Two binder helices must settle against a helical surface where greasy leucines and a phenylalanine lie among acidic side chains on one side and lysines and arginines on the other. A binder has to cover the grease without stranding charge, and place its own charges opposite the right partners. The target is a DNA starvation/stationary phase protection protein from Chloroflexota; the binder is a 66-residue minibinder. All structures here are computed, and each verdict on binding is also a calculation, drawn from how a structure prediction model rates the interface; nothing is measured.

Target sequence: MATQHEVRQERNVVRDNPFGLPQDTASQMVTLLNQDLASMFTLYHQYHKHHWIVEGAQFLELHLLLEEHYTQLHEQFDEVAERIVSLGGLPVTGPTQIEQHAYIQHEPEGMFDLREMLEHDVDMECTIADTMRGHIATANELGDYGSETMLKTILEQTEKRAAFLEKHLMRESLSKRIPAK
Starting binder: LSTEPLNEEEYEAAKLEVSLQYLALKAAGEPKEASENFPRYLENVLDRYIAWQEQEIARDEGGGSQ

Predicted starting complex, target first:
């Protein structure tokens, strides 16, 4: 007789945490952190796509830069997922659930010009930074200083990635030396 | 890091050099150093190319009278 799969904890349930953070606080933070996790997963996949499709000698430095970006992002959302677990929650991981919980959306499928691909990445980094500033404020208000500190560290790196991509986009415009019409 | 402007040819060569340094560090088992250096060195190369472009624009505008 086949054994029925048993769900030992539903994804939306938050268990007690071992460090005394109130249950209501932990539950609210897990909700926000899962939105961050899902959004960072979404951008991670988009960076990976861009890394794959810009391959070639002409784009070597961007191929490597995009790899650096999604590698940093992977390490960062792993920290978010570990925090969710430490708070007694469960991280969102399924592709459908990621799409439902993210506050950003992966670009349409297909090939875009290099400039447009980088603009999509900057837009997502900036949206994450803006949303994460709100989550940092909530973490502080609720007394979840551990989550606040983690998110501030991630925010600094989010801003650095966005600024570097913006600088790259500005240089491409200047390299043409053609006045705007 | 140097701040000397890079012309087009120097910019392309410098981008390749920075990319090869990254790959060499990864191959030598120094992935943390590679990740710390690569964005910083690539940004420096981009800044030096921008500086050259700005000098060329200024020279063309200043010398373009007539």
């Amino acid at each position: 007789m086949a054994t029925q799969h048993e769900v030992r904890q539903e994804r939306n349930v938050v268990r007690d945490n071992p460090f005394g953070l109130p249950q209501d606080t932990a539950s609210q933070m897990v909700t926000l952190l899962n939105q961050d996790l899902a959004s960072m997963f979404t951008l991670y996949h988009q960076y990976h796509k861009h890394h794959w499709i810009v391959e070639g000698a002409q784009f070597l430095e961007l191929h490597l830069l995009l790899e650096e970006h999604y590698t940093q992002l992977h390490e960062q959302f792993d920290e978010v997922a570990e925090r969710i677990v430490s708070l007694g929650g469960l991280p969102v991981t399924g592709p459908t659930q990621i799409e439902q919980h993210a506050y950003i959306q992966h670009e349409p499928e297909g090939m875009f010009d290099l400039r447009e691909m980088l603009e999509h990445d900057v837009d997502m980094e900036c949206t994450i930074a803006d949303t994460m500033r709100g989550h940092i404020a909530t973490a502080n208000e609720l007394g979840d200083y551990g989550s606040e500190t983690m998110l501030k560290t991630i925010l600094e790196q989010t801003e650095k990635r966005a600024a570097f991509l913006e600088k790259h986009l500005m240089r491409e415009s200047l390299s043409k030396r053609i006045p705007a019409k | 890091l140097s701040t000397e402007p890079l012309n087009e040819e120097e910019y392309e060569a410098a981008k390749l050099e920075v990319s090869l340094q990254y790959l060499a560090l990864k191959a030598a088992g120094e992935p943390k150093e590679a990740s710390e250096n690569f964005p910083r060195y690539l940004e420096n190369v981009l800044d030096r190319y921008i500086a050259w472009q700005e000098q060329e624009i200024a020279r063309d505008e200043g010398g373009g009278s007539q």

On the target, L60, L64, L65, F164 and L174 supply most of the grease. E61, E67 and E68 bring negative charge; K167, R171, R177 and K181 bring positive charge. In the starting model, the binder's helix 1 lies over the target's L60, E61 and L64, with K15 paired to E61. Helix 2 sets F38 and L42 among the target's leucines and F164, while E43 and D47 both pair with K167.

The first round combines S35A, P39Y and I57V, all on helix 2. The trio is expected to help greatly and becomes the current lead. S35 gives up a hydrogen bond to the target's E68, and V57 only grazes L174. P39 hardly met the target, whereas Y39 packs against L65, E68, H69 and F164 and hydrogen-bonds to H69 and Q72. That new aromatic and polar contact is a plausible source of the gain, though the three changes are not separated.

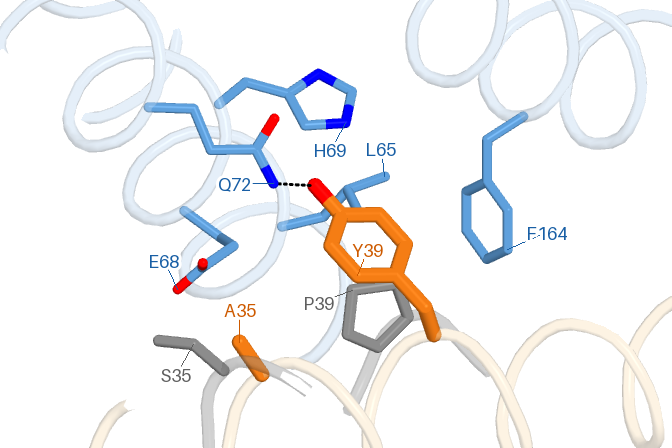
Binder substitutions P39Y and S35A, old side chains gray and new ones orange, beside the target's L65, E68, H69, Q72 and F164 in blue. The close-ups each come from a single predicted structure, whose polar contacts are dashed; only those that persist from model to model count as bonds in the text.

The next round puts F38I, E43S and D47L into helix 2. It ranks far worse, so the current lead stays. I38 keeps L64 but loses the target's E61 and L65; S43 keeps F164 and swaps a salt bridge with K167 for a hydrogen bond; L47 loses its own salt bridge to K167. Less negative charge facing that lysine probably hurts, but the shares of blame are unknown.

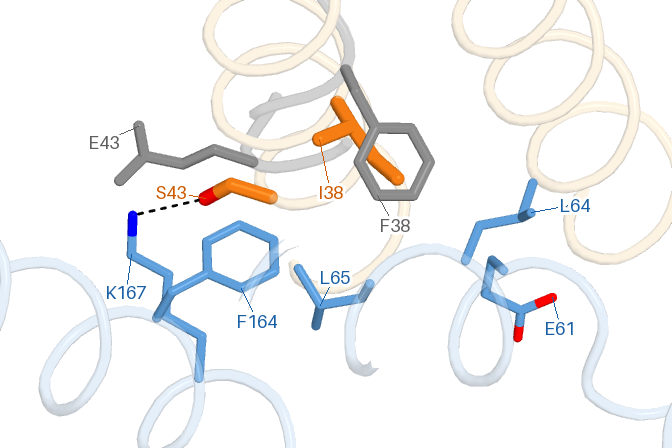
Binder substitutions F38I and E43S near the target's E61, L64, L65, F164 and K167.

L46P, E54Y and V57A come next, again on helix 2. A large predicted loss follows, and the lead is unchanged. L46 had packed on the target's F164 and H168, while E54 and V57 only brushed L174. The model now finds no dependable docking, so there are no new contacts to read. Proline tends to break helices, which makes L46P a likely culprit, not a proven one.

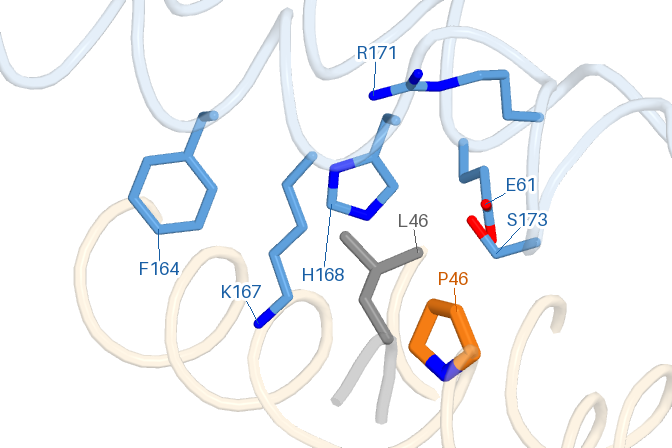
Binder substitution L46P, with the target's E61, F164, K167, H168, R171 and S173 drawn.

Another round joins F38N, Y39P and D47E. This variant is much less likely to bind, by the model, and is dropped. The lead's F38 covers the target's E61, L64 and L65, Y39 holds its aromatic and polar contacts, and D47 pairs with K167. No trustworthy arrangement replaces them. Polar N38 suits leucines poorly and P39 can disturb the helix, so either may contribute; D47E at least keeps the charge.

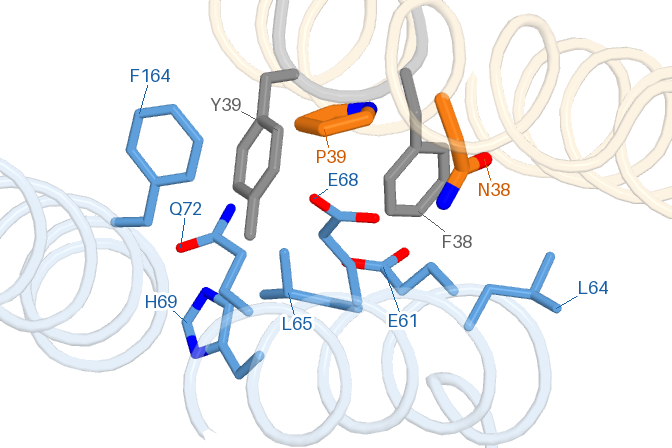
Binder substitutions Y39P and F38N by the target's E61, L64, L65, E68, H69, Q72 and F164.

S19K stands alone, on helix 1. It is expected to hurt badly, and the lead holds. Small S19 rests on the target's L60; K19 reaches both L60 and L64, but L23 loses its packing on L64 and F38 its packing on E61. The likely problem is a long, charged side chain laid against leucines. Touching more of the target does not rescue it.

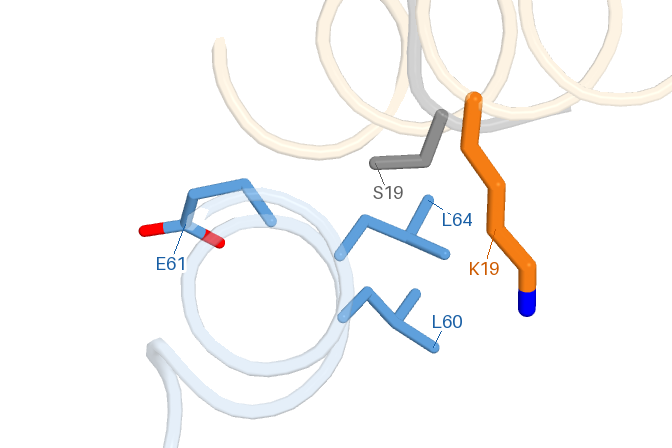
Binder substitution S19K beside the target's L60, E61 and L64.

L20E, also on helix 1, is the only substitution in the following round. It ranks level with the current lead, which is kept. Neither L20 nor E20 has a steady contact with the target, which fits the flat result. Y11 does lose its hydrogen bond to the target's R171, and I50 its packing on M170, without a visible predicted cost.

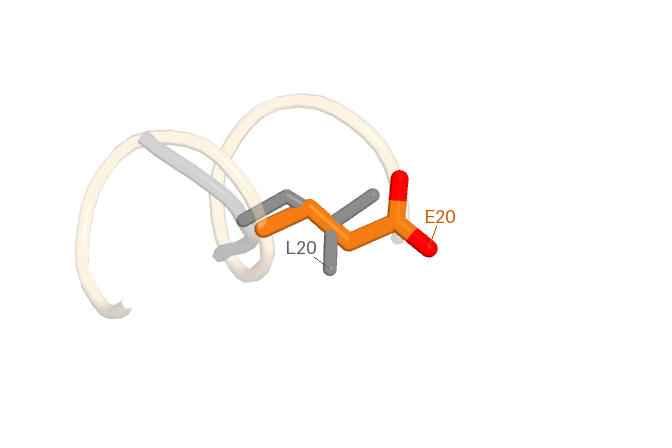
Binder substitution L20E, with no target residue close enough to be drawn.

Then Q53L changes one residue on helix 2. It ranks better, a plain gain, and becomes the current lead. Q53 had packed on the target's L174 and hydrogen-bonded to the backbone of R171. L53 gives up that bond and packs on R171, L174 and I178. A greasy side chain probably suits this patch better than a polar one, although nearby L46 and I50 also shift their contacts.

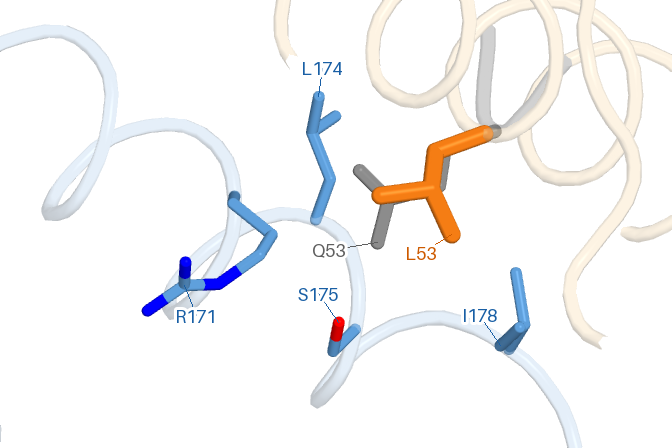
Binder substitution Q53L around the target's R171, L174, S175 and I178.

L20E returns in a round with Y22M, also on helix 1, and D60H, near the end of helix 2. Together they are expected to make a stronger binder, by a plain margin, and all three are carried forward. E20 still touches nothing. M22 keeps the packing on the target's L64 but drops a hydrogen bond to E68, and H60 packs on P179. Elsewhere, K26 gains a salt bridge with E67. Since L20E alone was neutral in an earlier lead, Y22M, D60H or the combination more likely matters.

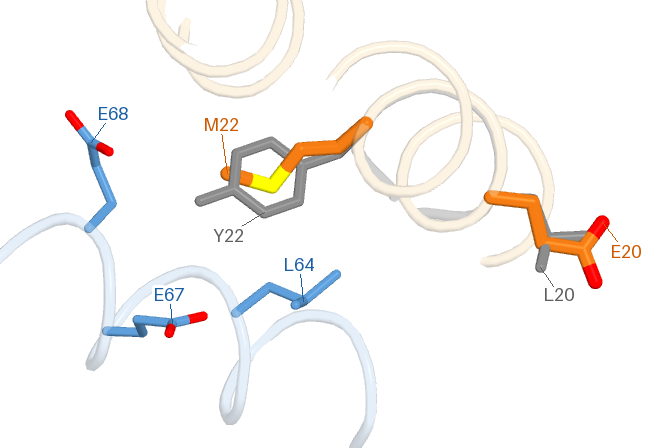
Binder substitutions Y22M and L20E near the target's L64, E67 and E68.

E54D shortens an acidic side chain on helix 2. The model sees no real difference, so the lead remains. E54 packs on the target's L174, while D54 scarcely reaches it. The negative charge is retained, and this edge contact seems to carry little weight.

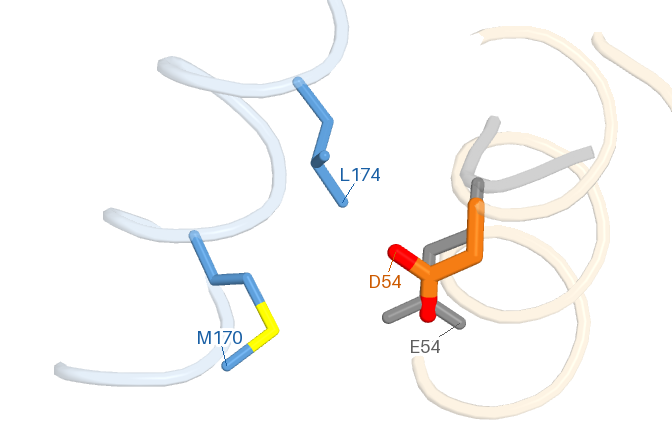
Binder substitution E54D beside the target's M170 and L174.

S19T on helix 1 is next combined with L53Y and E54L on helix 2. The predicted loss is large, and the trio is set aside. T19 still packs on the target's L60. Y53 keeps L174 but loses R171, and L54 loses its hold on L174. E8 also loses its salt bridge with K181. The larger, more polar Y53 may fit poorly, but this round cannot single it out.

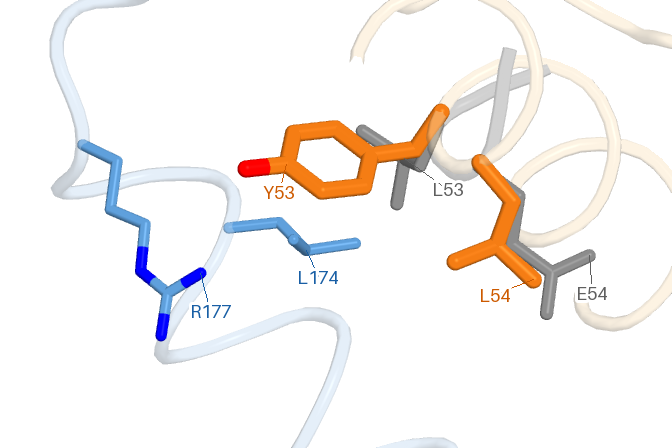
Binder substitutions L53Y and E54L, with the old binder laid onto the new pose and the target's L174 and R177 drawn.

Y49Q, L53F and E56D all fall on helix 2. The combination ranks far worse and leaves the lead in place. In the lead, Y49 packs on the target's R171, L53 on R171 and L174, and E56 on I178; all three replacements lose steady contact. The E8 salt bridge with K181 goes too. Loss of packing along this stretch is a reasonable explanation, with no single change to blame.

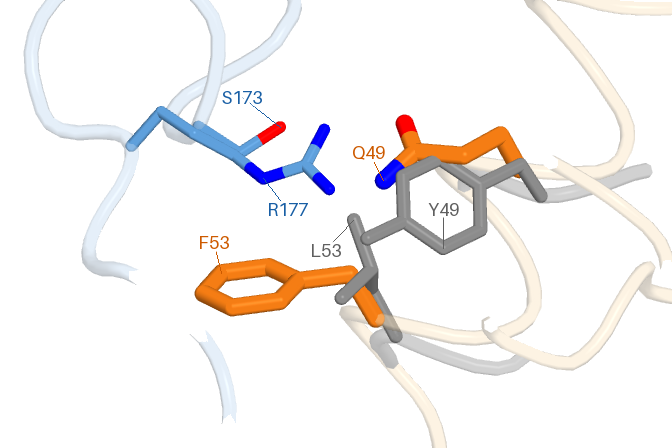
Binder substitutions L53F and Y49Q, with the old binder laid onto the new pose and the target's S173 and R177 drawn.

E8T on helix 1 joins Y39F and L42A on helix 2. This one is expected to be a weaker binder, clearly but not drastically, and the lead stands. T8 cannot keep the salt bridge with the target's K181. F39 retains E68, H69 and F164 but loses L65 and the hydrogen bond to H69. A42 barely meets F164 and no longer covers E61. Lost charge pairing and lost bulk both fit the decline.

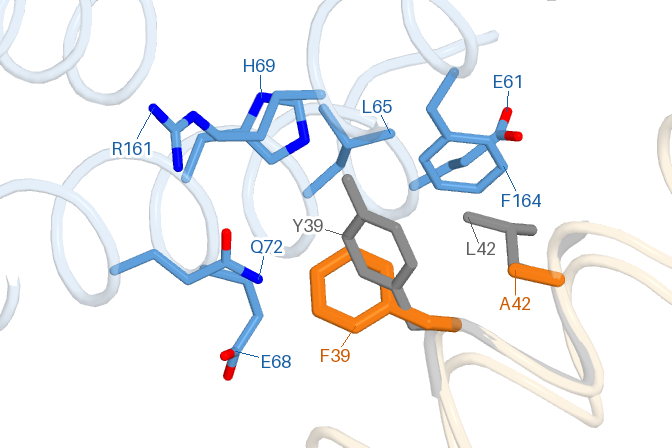
Binder substitutions Y39F and L42A near the target's E61, L65, E68, H69, Q72, R161 and F164.

L53F now appears alone. A large predicted loss results, and L53 is retained. F53 packs on the target's R171, L174, S175 and I178, more than L53 does, yet E8 loses its salt bridge with K181. These contacts do not explain so steep a fall; a rigid aromatic ring may simply be harder to accommodate than leucine.

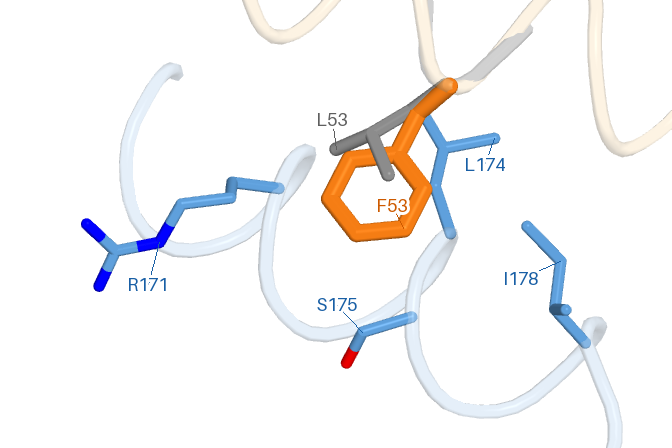
Binder substitution L53F around the target's R171, L174, S175 and I178.

D47Y, I50R and H60E change three positions on helix 2. The model rates the result much less likely to bind, and the lead is kept. The binder shifts on the target. D47 loses its salt bridge with K167, I50 its packing on K167, M170 and R171, and H60 its packing on P179. R50 would bring positive charge towards a lysine and an arginine, a likely source of repulsion, but the effects are bundled.

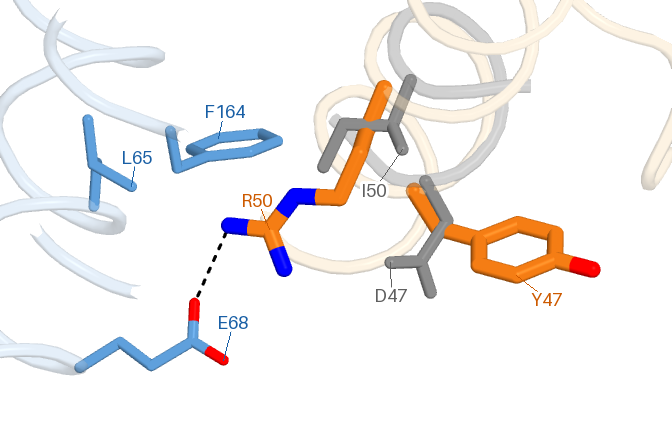
Binder substitutions I50R and D47Y, with the old binder laid onto the new pose and the target's L65, E68 and F164 drawn.

E43G is a single substitution in the middle of helix 2. It is expected to hurt severely, so E43 stays. That glutamate packs on the target's F164 and K167 and forms a salt bridge with K167. Glycine offers no side chain to do either, a probable reason that the model loses confidence in the docking.

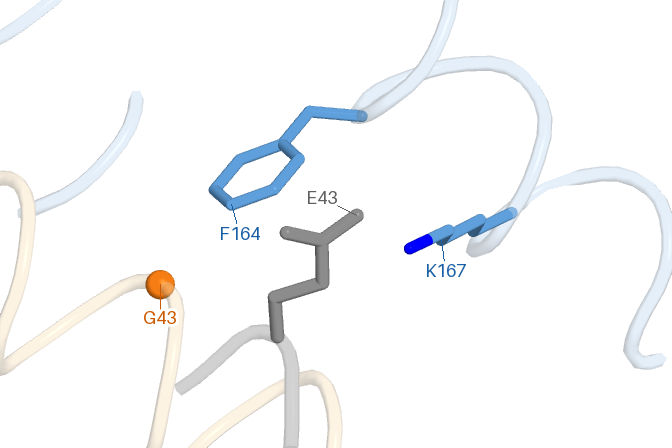
Binder substitution E43G beside the target's F164 and K167.

D47P, one turn further along the same helix, also stands alone. It ranks far below the current lead, which does not change. D47 forms a salt bridge with the target's K167; with P47, no docking is predicted with confidence. Proline removes the negative charge and is prone to disrupt a helix, so the two effects cannot be told apart.

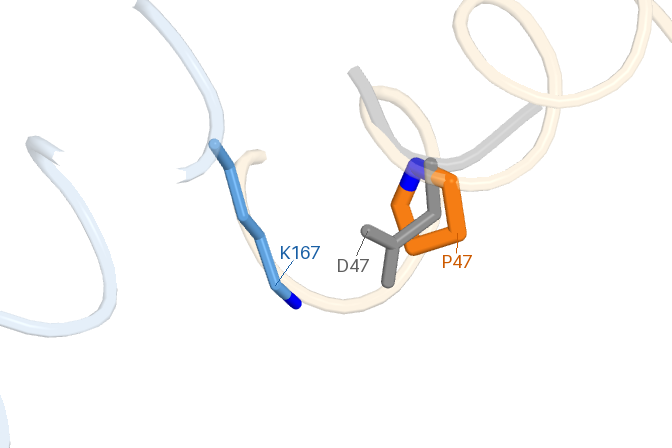
Binder substitution D47P, with the variant laid onto the earlier design's pose and the target's K167 drawn.

L53M swaps one flexible, greasy side chain for another. The prediction is a tie, and the lead holds. M53 packs on the target's R171, L174, S175 and I178, the same set F53 touched, and E8 again loses its salt bridge with K181. So neither that loss nor the contact list accounts for the poor showing of F53; side-chain shape or flexibility may.

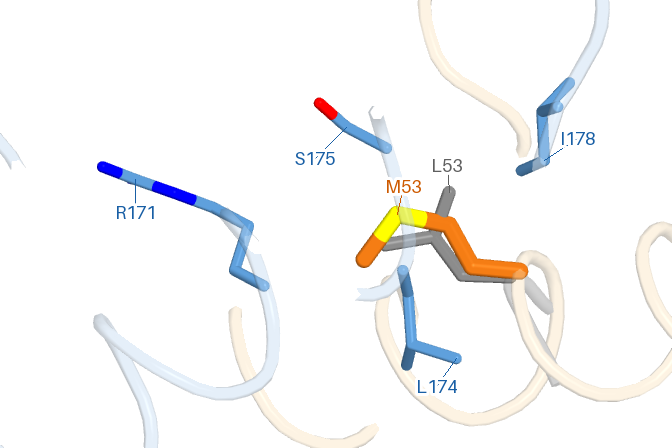
Binder substitution L53M around the target's R171, L174, S175 and I178.

L16A on helix 1 is joined by A35Y and H60E on helix 2. The set ranks far worse and is not adopted. A16 loses a light touch on the target's L60, Y35 gains packing on E68, and E60 loses P179. E8 and K15 also lose polar links, to K181 and the backbone of Q58. The bulk of Y35 may disturb the fit, but the contacts do not settle which change does the damage.

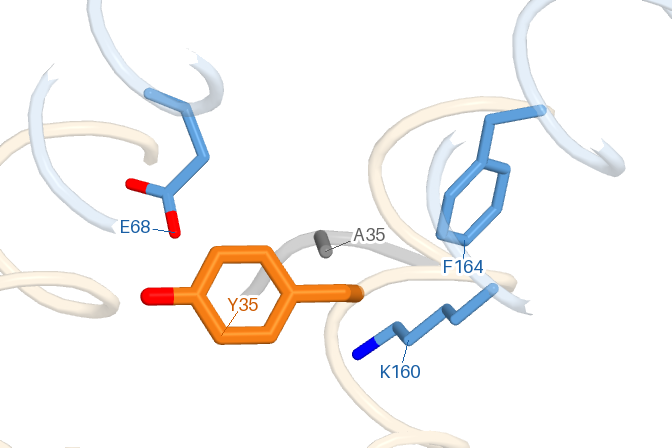
Binder substitution A35Y, with the old binder laid onto the new pose and the target's E68, K160 and F164 drawn.

The overall best is the lead set by L20E, Y22M and D60H, which also carries S35A, P39Y, I57V and Q53L. It is predicted to be a much stronger binder than the starting design.

Final binder: LSTEPLNEEEYEAAKLEVSEQMLALKAAGEPKEAAENFYRYLENVLDRYIAWLEQEVARHEGGGSQ

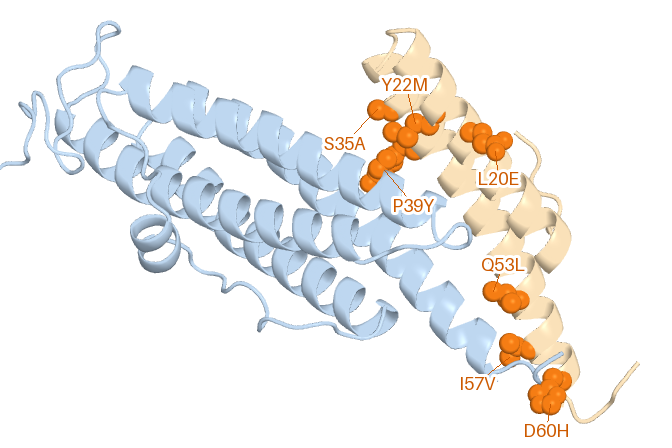
The whole final complex, target pale blue and binder pale orange, with side chains that differ from the start shown as orange spheres.

What does this target want? The predictions favor a greasy core on helix 2: F38 and L42 over the target's E61, L64, L65 and F164, with L46 and I50 continuing towards K167 and R171. Replacements at these four were always bundled, so their individual worth is unproven. At 39, tyrosine is favored for packing plus a hydrogen bond to H69; phenylalanine appeared only in a weaker combination.

Negative charge belongs opposite the target's K167. E43 has the firmest support, since glycine alone is predicted to be very damaging. D47 probably helps too, although its only solo test was proline, which also threatens the helix. At 53, a flexible greasy side chain is favored: leucine beats glutamine, methionine matches leucine, and phenylalanine falls far behind.

On helix 1, position 19 should stay small and avoid lysine's charge, while M22 and L23 cover L64. Positions 20 and 54 tolerate the single changes made there. Avoid proline within helix 2, positive charge facing K167 and R171, and the assumption that more contacts mean better binding: S19K and L53F both add target contacts and are still predicted to be much weaker.